Side-chain swaps in a minibinder against an integron-associated effector binding protein

The target is an integron-associated effector binding protein domain-containing protein from Bacilli.

Target sequence: MKFSIMATERTNNFTDPAIQAKITGLWEKNSEAVKKAAEKGTVIACVYHEYESNYQGDYAVSLCFEETEQADFDTEKYTWKKYPIDRRDAQGILTTWRQIWSEEENQQLQRRYSFDFEQYAPDGEVTIFIAIAESDKEQLFS

Starting binder: MKTKFERVIEALLEYSSAEDVEKFLESRSLDYFLYKIYVLAKDEEEFEEFAEEAIEDFKEFLKNQ

Predicted structure:
Amino acid sequence: MKFSIMATERTNNFTDPAIQAKITGLWEKNSEAVKKAAEKGTVIACVYHEYESNYQGDYAVSLCFEETEQADFDTEKYTWKKYPIDRRDAQGILTTWRQIWSEEENQQLQRRYSFDFEQYAPDGEVTIFIAIAESDKEQLFS
Amino acid sequence: MKTKFERVIEALLEYSSAEDVEKFLESRSLDYFLYKIYVLAKDEEEFEEFAEEAIEDFKEFLKNQ
């Protein structure tokens, strides 16, 4: 799957007091374009990239739409662990990120930190995709 | 002109302070809520249904603080 950027913010989960306004602005300012894309069956993604360090550092978050030819991100370059979100849980995305961070801290998840994304399907299904580290031998054969 | 998100925030402020509203938003999946109101809601009626869900969730949040 390939994604093209609509808009980007740079923030930090723990230190940026403007994070809510930045996230709100991504969706609000681009809402007509996103709605049109979704009405055509296009997948929407929030892509996390340009990490300063790990999940505690600064990062870029981009609101993206699925593209067929042009790509800012190409998901086929990496291997993914998928975390499906219960749509009925108002905290589902937040608690899932906290689970991901906990798994990382406990060495149960080896993150690549290339980019990661939340996939918003047109039917309302949401899944978090985490790029996982693979052995150098696997990269040589792909 | 007020955005859909601003309309929801104004509704939440009828029940508590701006500080409580900020804490509520920090405790929730803001991205998914924005996706619901701006993308999934087909019309004003569905927006109002999602807004009412958020109001009920906020009331529950206030009880549990």
């Amino acid at each position: 799957m390939k994604f093209s950027i609509m808009a980007t913010e740079r923030t930090n989960n723990f230190t940026d007091p403007a994070i809510q306004a930045k996230i709100t602005g991504l969706w609000e300012k681009n809402s007509e374009a996103v709605k049109k894309a979704a009405e055509k069956g296009t997948v929407i993604a929030c892509v996390y990239h340009e990490y300063e360090s790990n999940y505690q550092g600064d990062y870029a978050v981009s609101l993206c739409f699925e593209e067929t030819e042009q790509a800012d991100f190409d998901t086929e370059k990496y291997t993914w662990k998928k975390y499906p979100i219960d749509r009925r849980d108002a905290q589902g995305i937040l608690t899932t990120w906290r689970q991901i961070w906990s798994e990382e801290e406990n060495q149960q998840l080896q993150r690549r930190y290339s980019f990661d994304f939340e996939q918003y399907a047109p039917d309302g299904e949401v899944t978090i995709f985490i790029a996982i580290a693979e052995s150098d031998k696997e990269q040589l054969f792909s | 002109m007020k955005t859909k998100f601003e309309r929801v925030i104004e509704a939440l402020l009828e029940y508590s302070s701006a500080e409580d509203v900020e804490k509520f938003l920090e405790s929730r999946s803001l991205d998914y809520f924005l996706y619901k109101i701006y993308v999934l809601a087909k019309d004003e009626e569905e927006f109002e249904e999602f807004a009412e869900e958020a109001i009920e969730d906020f009331k529950e949040f206030l009880k549990n603080q």

All structures and binding effects here come from computation alone, not measurement.

1. The first variant swapped binder Phe5 to Leu in helix 1, where the ring had rested on target Thr24. According to the structural model, this decreased binding, and the starting design stayed the incumbent. Leucine still reached Thr24, but perhaps covered it less well than the broader ring.

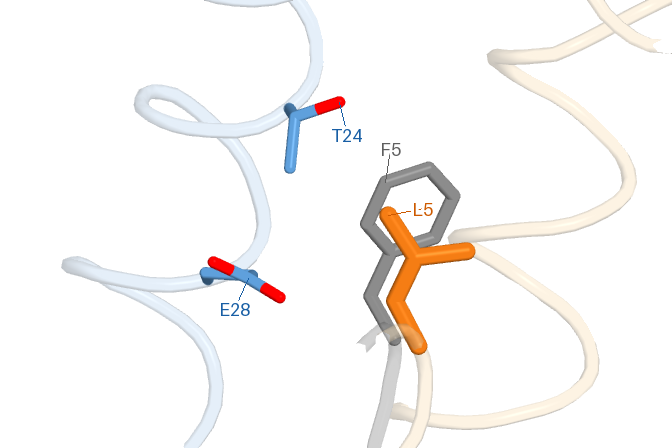
Phe5 to Leu beside target Thr24 and Glu28, with the old side chain gray, the new one orange and target residues blue. Each close-up shows one of several predicted models, with close polar atoms joined by dashes; the discussion ignores those that don't recur across predictions.

2. Binder Val39 to Glu changed a helix 3 residue lying against target Trp27 and Val34. The predicted binding call was a large loss. Glutamate left Trp27 and sat among target Val34, Ala38 and Ile44, nonpolar neighbours that probably could not compensate for burying a charge.

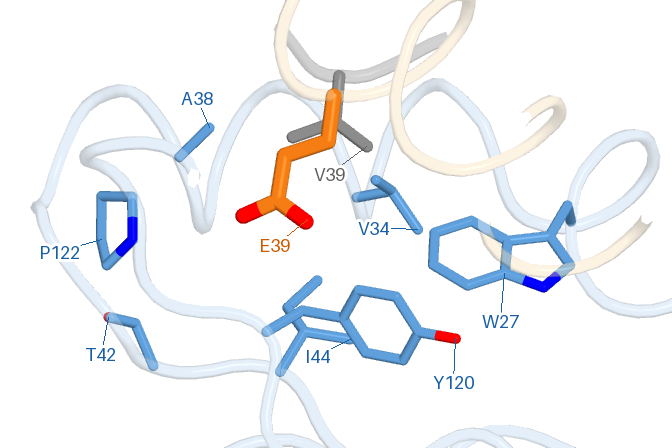
Val39 to Glu near target Trp27, Val34, Ala38 and Ile44.

3. Leu30 to Ile and Tyr38 to Met came together in binder helix 3. Leu30 had touched target Gln20 and Ile23, while Tyr38 contacted Ser31 and hydrogen-bonded to Glu28. Computed affinity fell. Isoleucine only grazed the target, and methionine added contacts with Trp27 and Val34 but lacked the hydroxyl for Glu28. Either could have been responsible.

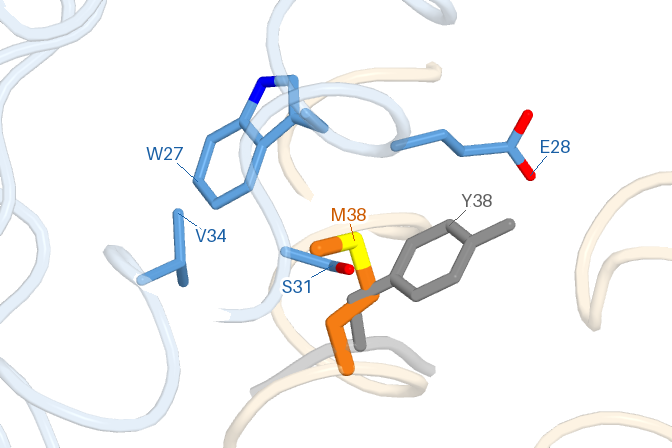
Tyr38 to Met near target Trp27, Glu28, Ser31 and Val34.

4. This variant paired binder Phe5 to Gln, at the contact with target Thr24, with Glu22 to Ile, a helix 2 position that had brushed target Gln20. The short version: predicted binding was much worse. The binder could not be placed reliably, so the contacts offered no explanation.

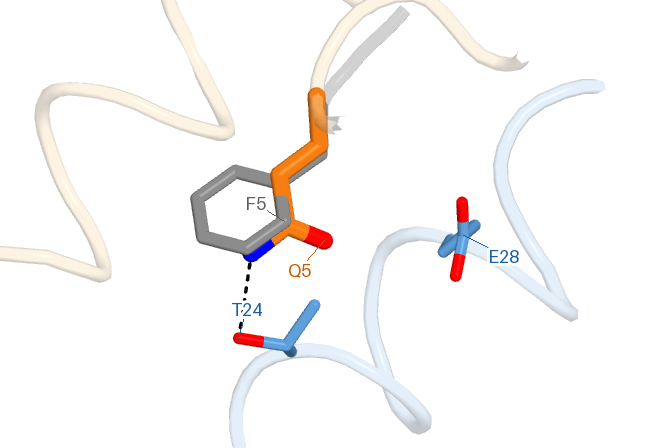
Phe5 to Gln beside target Thr24 and Glu28.

5. Next came binder Thr3 to Glu and Leu40 to Asn. Thr3, in the opening loop, had hydrogen-bonded to target Glu28, and Leu40, in helix 3, had leaned on target Gly124. The pair made the binder far less potent in the prediction, with no trustworthy bound structure. Repulsion from Glu28 and loss of a nonpolar contact were both plausible causes.

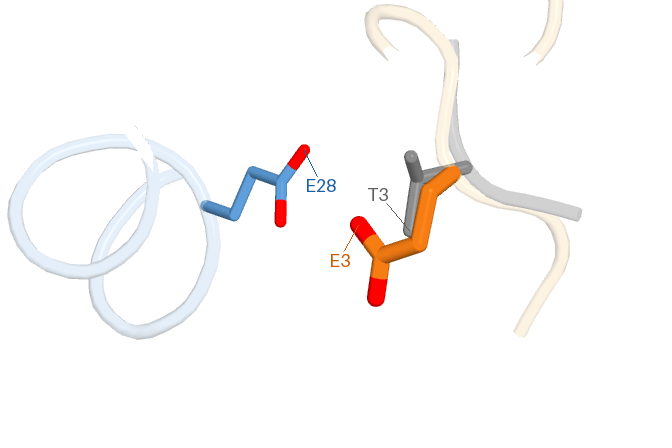
Thr3 to Glu beside target Glu28.

6. Leu34 to Tyr and Tyr35 to Asn altered the middle of binder helix 3. Leu34 had met target Ile23, Thr24 and Trp27; Tyr35 had met Trp27 and Tyr120 and hydrogen-bonded to the Ala121 backbone. These swaps sharply weakened modelled affinity, and the binding arrangement became uncertain. Tyrosine may have crowded its site, while small, polar asparagine may have left the target's rings uncovered.

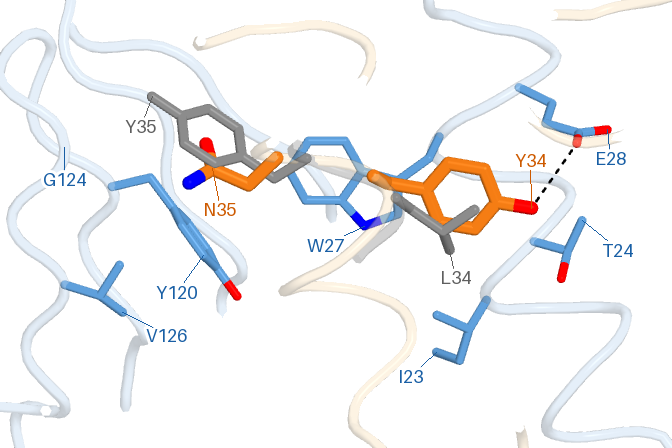
Leu34 to Tyr and Tyr35 to Asn near target Ile23, Thr24, Trp27 and Tyr120.

7. Binder Glu26 to Gln removed a charge in helix 2, where the side chain had skimmed target Gln20 and Leu94. According to the model, binding was essentially unaffected, and the incumbent stayed. Glutamine made the same faint contacts, suggesting that the charge mattered little here.

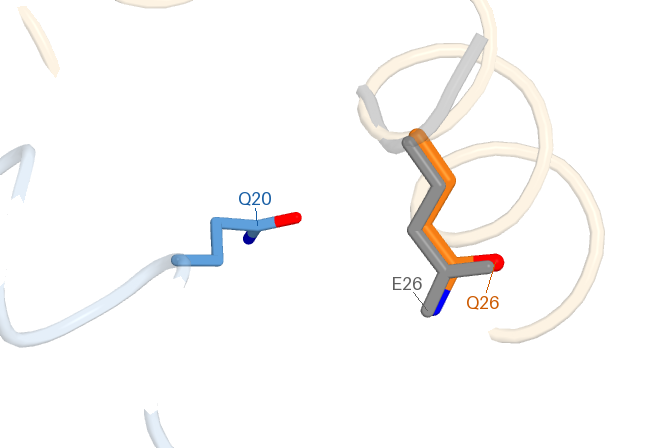
Glu26 to Gln beside target Gln20.

8. Asp31 to Glu was combined with Leu40 to Val, both in binder helix 3. Asp31 had hydrogen-bonded to target Tyr48 near the like-charged Glu118, and Leu40 had touched Gly124. The computed call was a loss. Glutamate reached target Ile23 but gave up the Tyr48 bond while remaining near Glu118, and the shorter valine made no lasting contact. Both changes could have hurt.

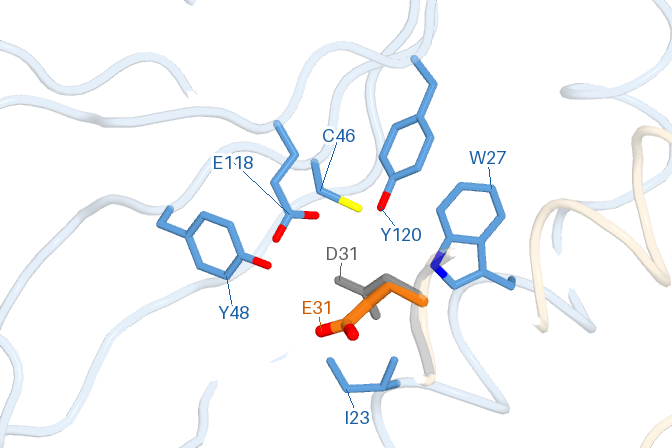
Asp31 to Glu near target Ile23, Tyr48 and Glu118.

9. Binder Leu30 to Pro changed the start of helix 3, against target Gln20 and Ile23. Predicted affinity dropped. Proline kept only Ile23, and neighbouring binder Ser29 lost hydrogen bonds to the backbone of target Ala90 and Gly92. The short, rigid ring probably offered less surface and shifted the adjoining loop.

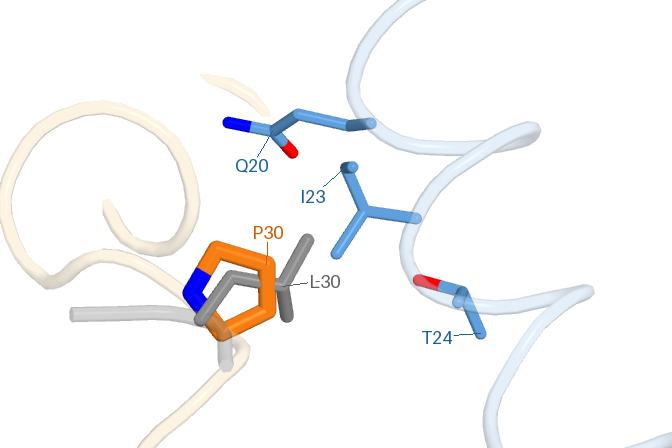
Leu30 to Pro near target Gln20, Ile23 and Thr24.

10. Binder Tyr35 to Phe removed the hydroxyl from the helix 3 ring that contacted target Trp27 and Tyr120 and bonded to the Ala121 backbone. In short, modelled binding was better, and this became the incumbent. Phenylalanine lost the hydrogen bond, kept both aromatic neighbours and added target Gly124. The bond may not have repaid the cost of burying a polar group.

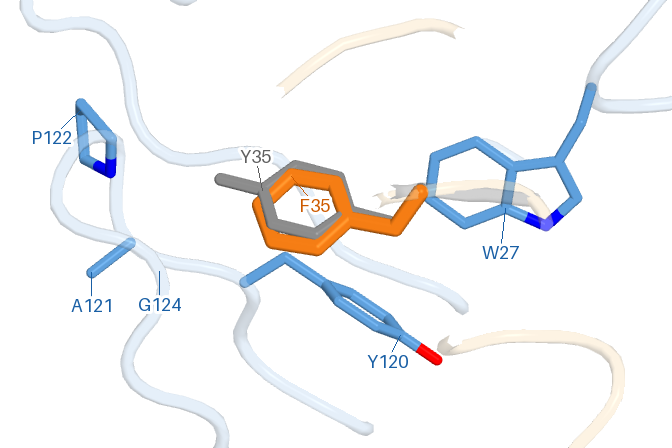
Tyr35 to Phe near target Trp27, Tyr120, Ala121 and Gly124.

11. Arg28 to Tyr and Ser29 to Lys changed the binder loop before helix 3. Arg28 had lain against target Ala90 and Gln91, while Ser29 touched Ile93 and hydrogen-bonded to the nearby target backbone. The variant was predicted to be far less potent than the incumbent. Tyrosine only grazed Ala90, lysine bonded to the target Asp89 backbone instead, and binder Asp31 lost target Tyr48. The new side chains may have fitted this tight junction poorly.

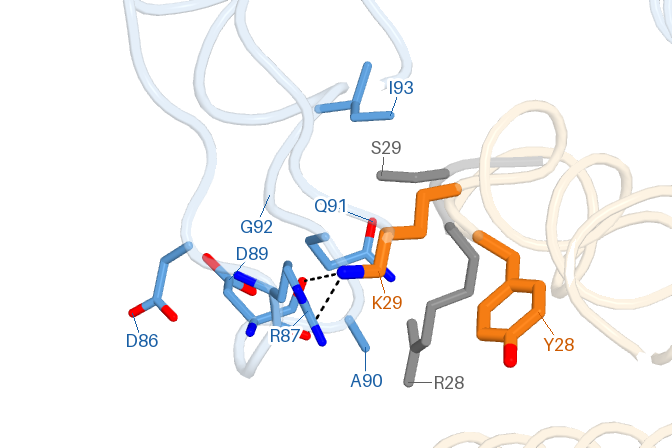
Arg28 to Tyr and Ser29 to Lys near target Asp89, Ala90, Gln91 and Ile93.

12. Binder Glu26 to Gly, at the faint helix 2 contact with target Gln20 and Leu94, accompanied Val39 to Met, against target Trp27 and Val34. Together they improved computed affinity, and both joined Phe35 in the new incumbent. Glycine remained peripheral. Methionine left Trp27 but spanned target Val34, Ala38, Ile44, Tyr120 and Pro122. Filling that patch without a charge may have helped, though neither swap was tested alone.

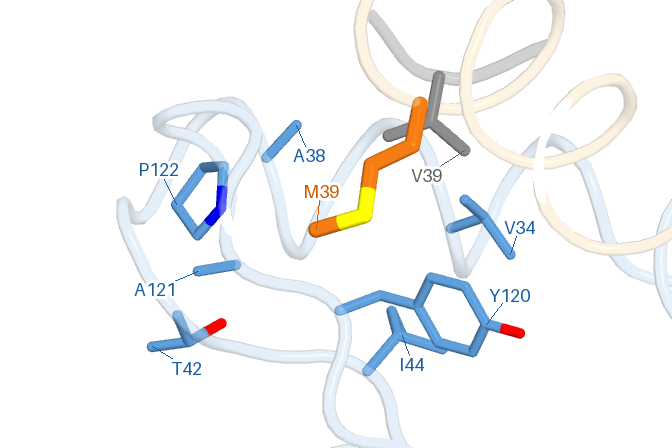
Val39 to Met near target Val34, Ala38, Ile44, Tyr120 and Pro122.

13. Binder Phe5 to Leu, beside target Thr24, was paired with Phe35 to Ile. Phe35 by then touched target Trp27, Tyr120, Ala121, Gly124 and Val126. According to the model, binding decreased greatly. Leu5 contacted Thr24 and Glu28, while Ile35 retained only Trp27 and Tyr120. Isoleucine probably underfilled the site, but Leu5 had already been unfavorable alone and may have shared the blame.

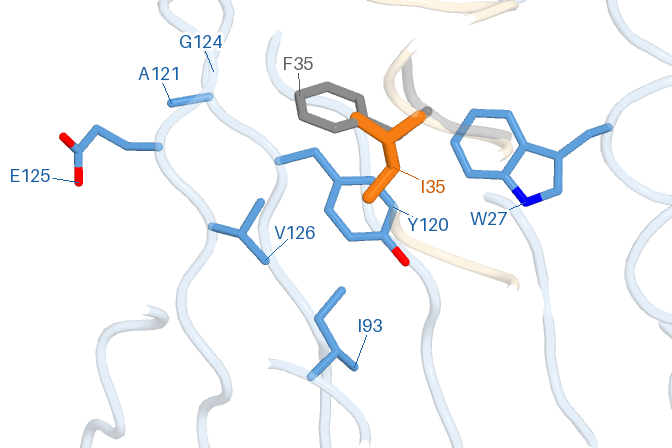
Phe35 to Ile near target Trp27, Tyr120, Gly124 and Val126.

14. Tyr32 to Glu and Phe35 to Met replaced two rings in binder helix 3. Tyr32 had covered target Ile93 and Val126, and Phe35 had occupied the site by Trp27 and Tyr120. The predicted call was a loss. Glutamate made only glancing contacts around target Arg87 and Ile93, while methionine kept most of the ring's neighbours. Uncovering Val126 and Ile93 at position 32 was a plausible cost, though not an isolated one.

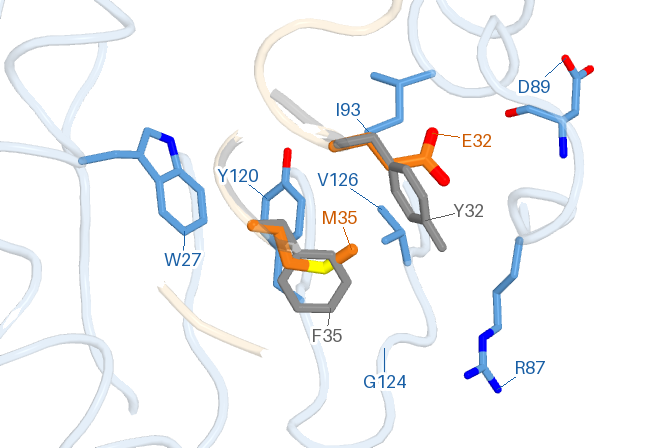
Tyr32 to Glu and Phe35 to Met near target Trp27, Ile93, Tyr120 and Val126.

15. Leu30 to Ser and Leu40 to Thr put small polar residues at either end of binder helix 3. Leu30 had touched target Gln20, and Leu40 had touched Pro122 and Gly124. Modelled affinity fell steeply, and no dependable placement emerged. Losing nonpolar surface at both ends may have loosened the helix's hold.

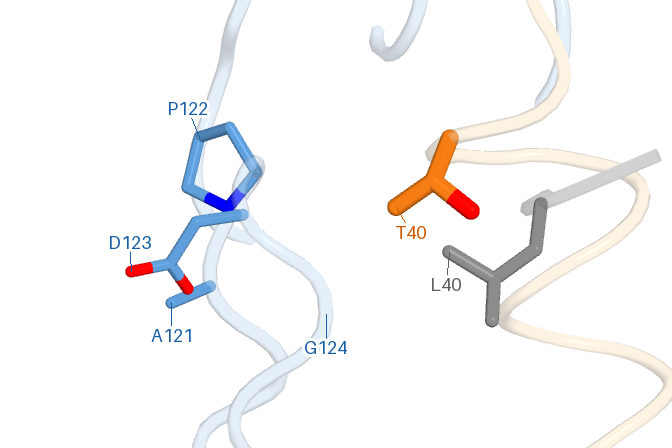
Leu40 to Thr near target Pro122 and Gly124.

16. Asp31 to Asn came with Met39 to Val in binder helix 3. Asp31 had sat near target Glu118, no longer bonded to Tyr48, and Met39 had stretched from Val34 to Pro122. In brief, predicted binding was better, and both swaps were kept. Asparagine hydrogen-bonded to target Trp27 and Tyr48 and touched Cys46, while valine returned to Trp27 and Val34. Replacing a repelled charge with a neutral amide probably helped, although the two swaps were not separated.

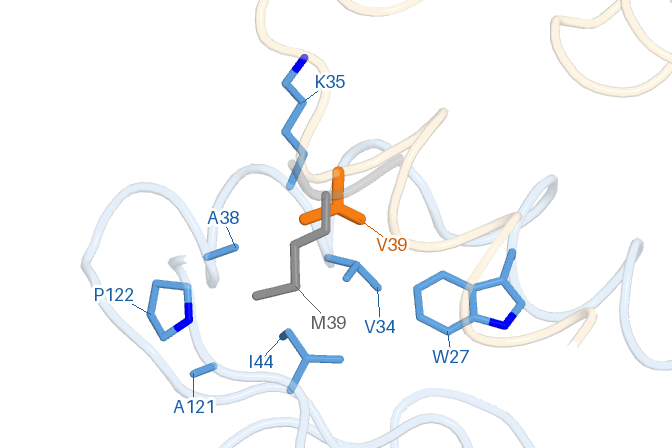
Met39 to Val near target Trp27, Val34, Ala38 and Ile44.

That variant was the best overall, predicted to bind far better than the start. It carried Glu26 to Gly, Asp31 to Asn and Tyr35 to Phe, with Val39 restored.

Final binder: MKTKFERVIEALLEYSSAEDVEKFLGSRSLNYFLFKIYVLAKDEEEFEEFAEEAIEDFKEFLKNQ

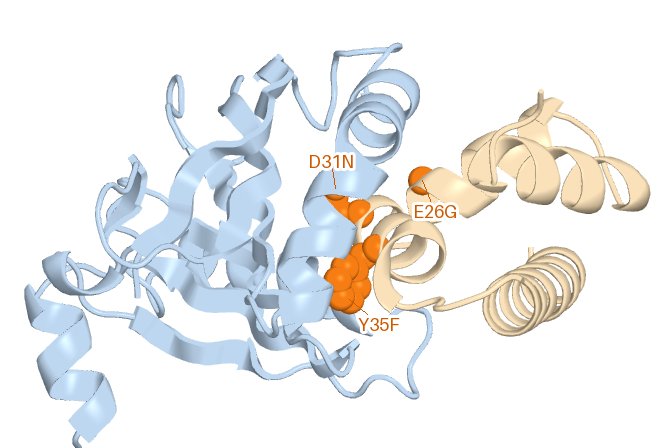
The final complex, with the target pale blue, the binder pale orange and side chains that differ from the start as orange spheres.

The predictions favored a largely nonpolar face on binder helix 3, laid against target Trp27 and Tyr120. Phenylalanine at binder position 35 had the clearest support, having improved on tyrosine by itself. Position 39 accommodated valine or methionine beside target Val34, but not glutamate, and leucine was preferred to proline at 30. Paired swaps gave weaker grounds for keeping Leu34, Leu40, and Tyr32 over target Ile93 and Val126.

Among polar contacts, the favored design had neutral Asn31 bonding to target Trp27 and Tyr48, with Thr3 and Tyr38 bonding to target Glu28. Outside helix 3, the predictions favored keeping Phe5 and the Arg28–Ser29 pair, while position 26 appeared tolerant. They argued for avoiding acidic side chains in the nonpolar patch or near target Glu28 and Glu118, and small polar replacements for the leucines and rings that cover the target.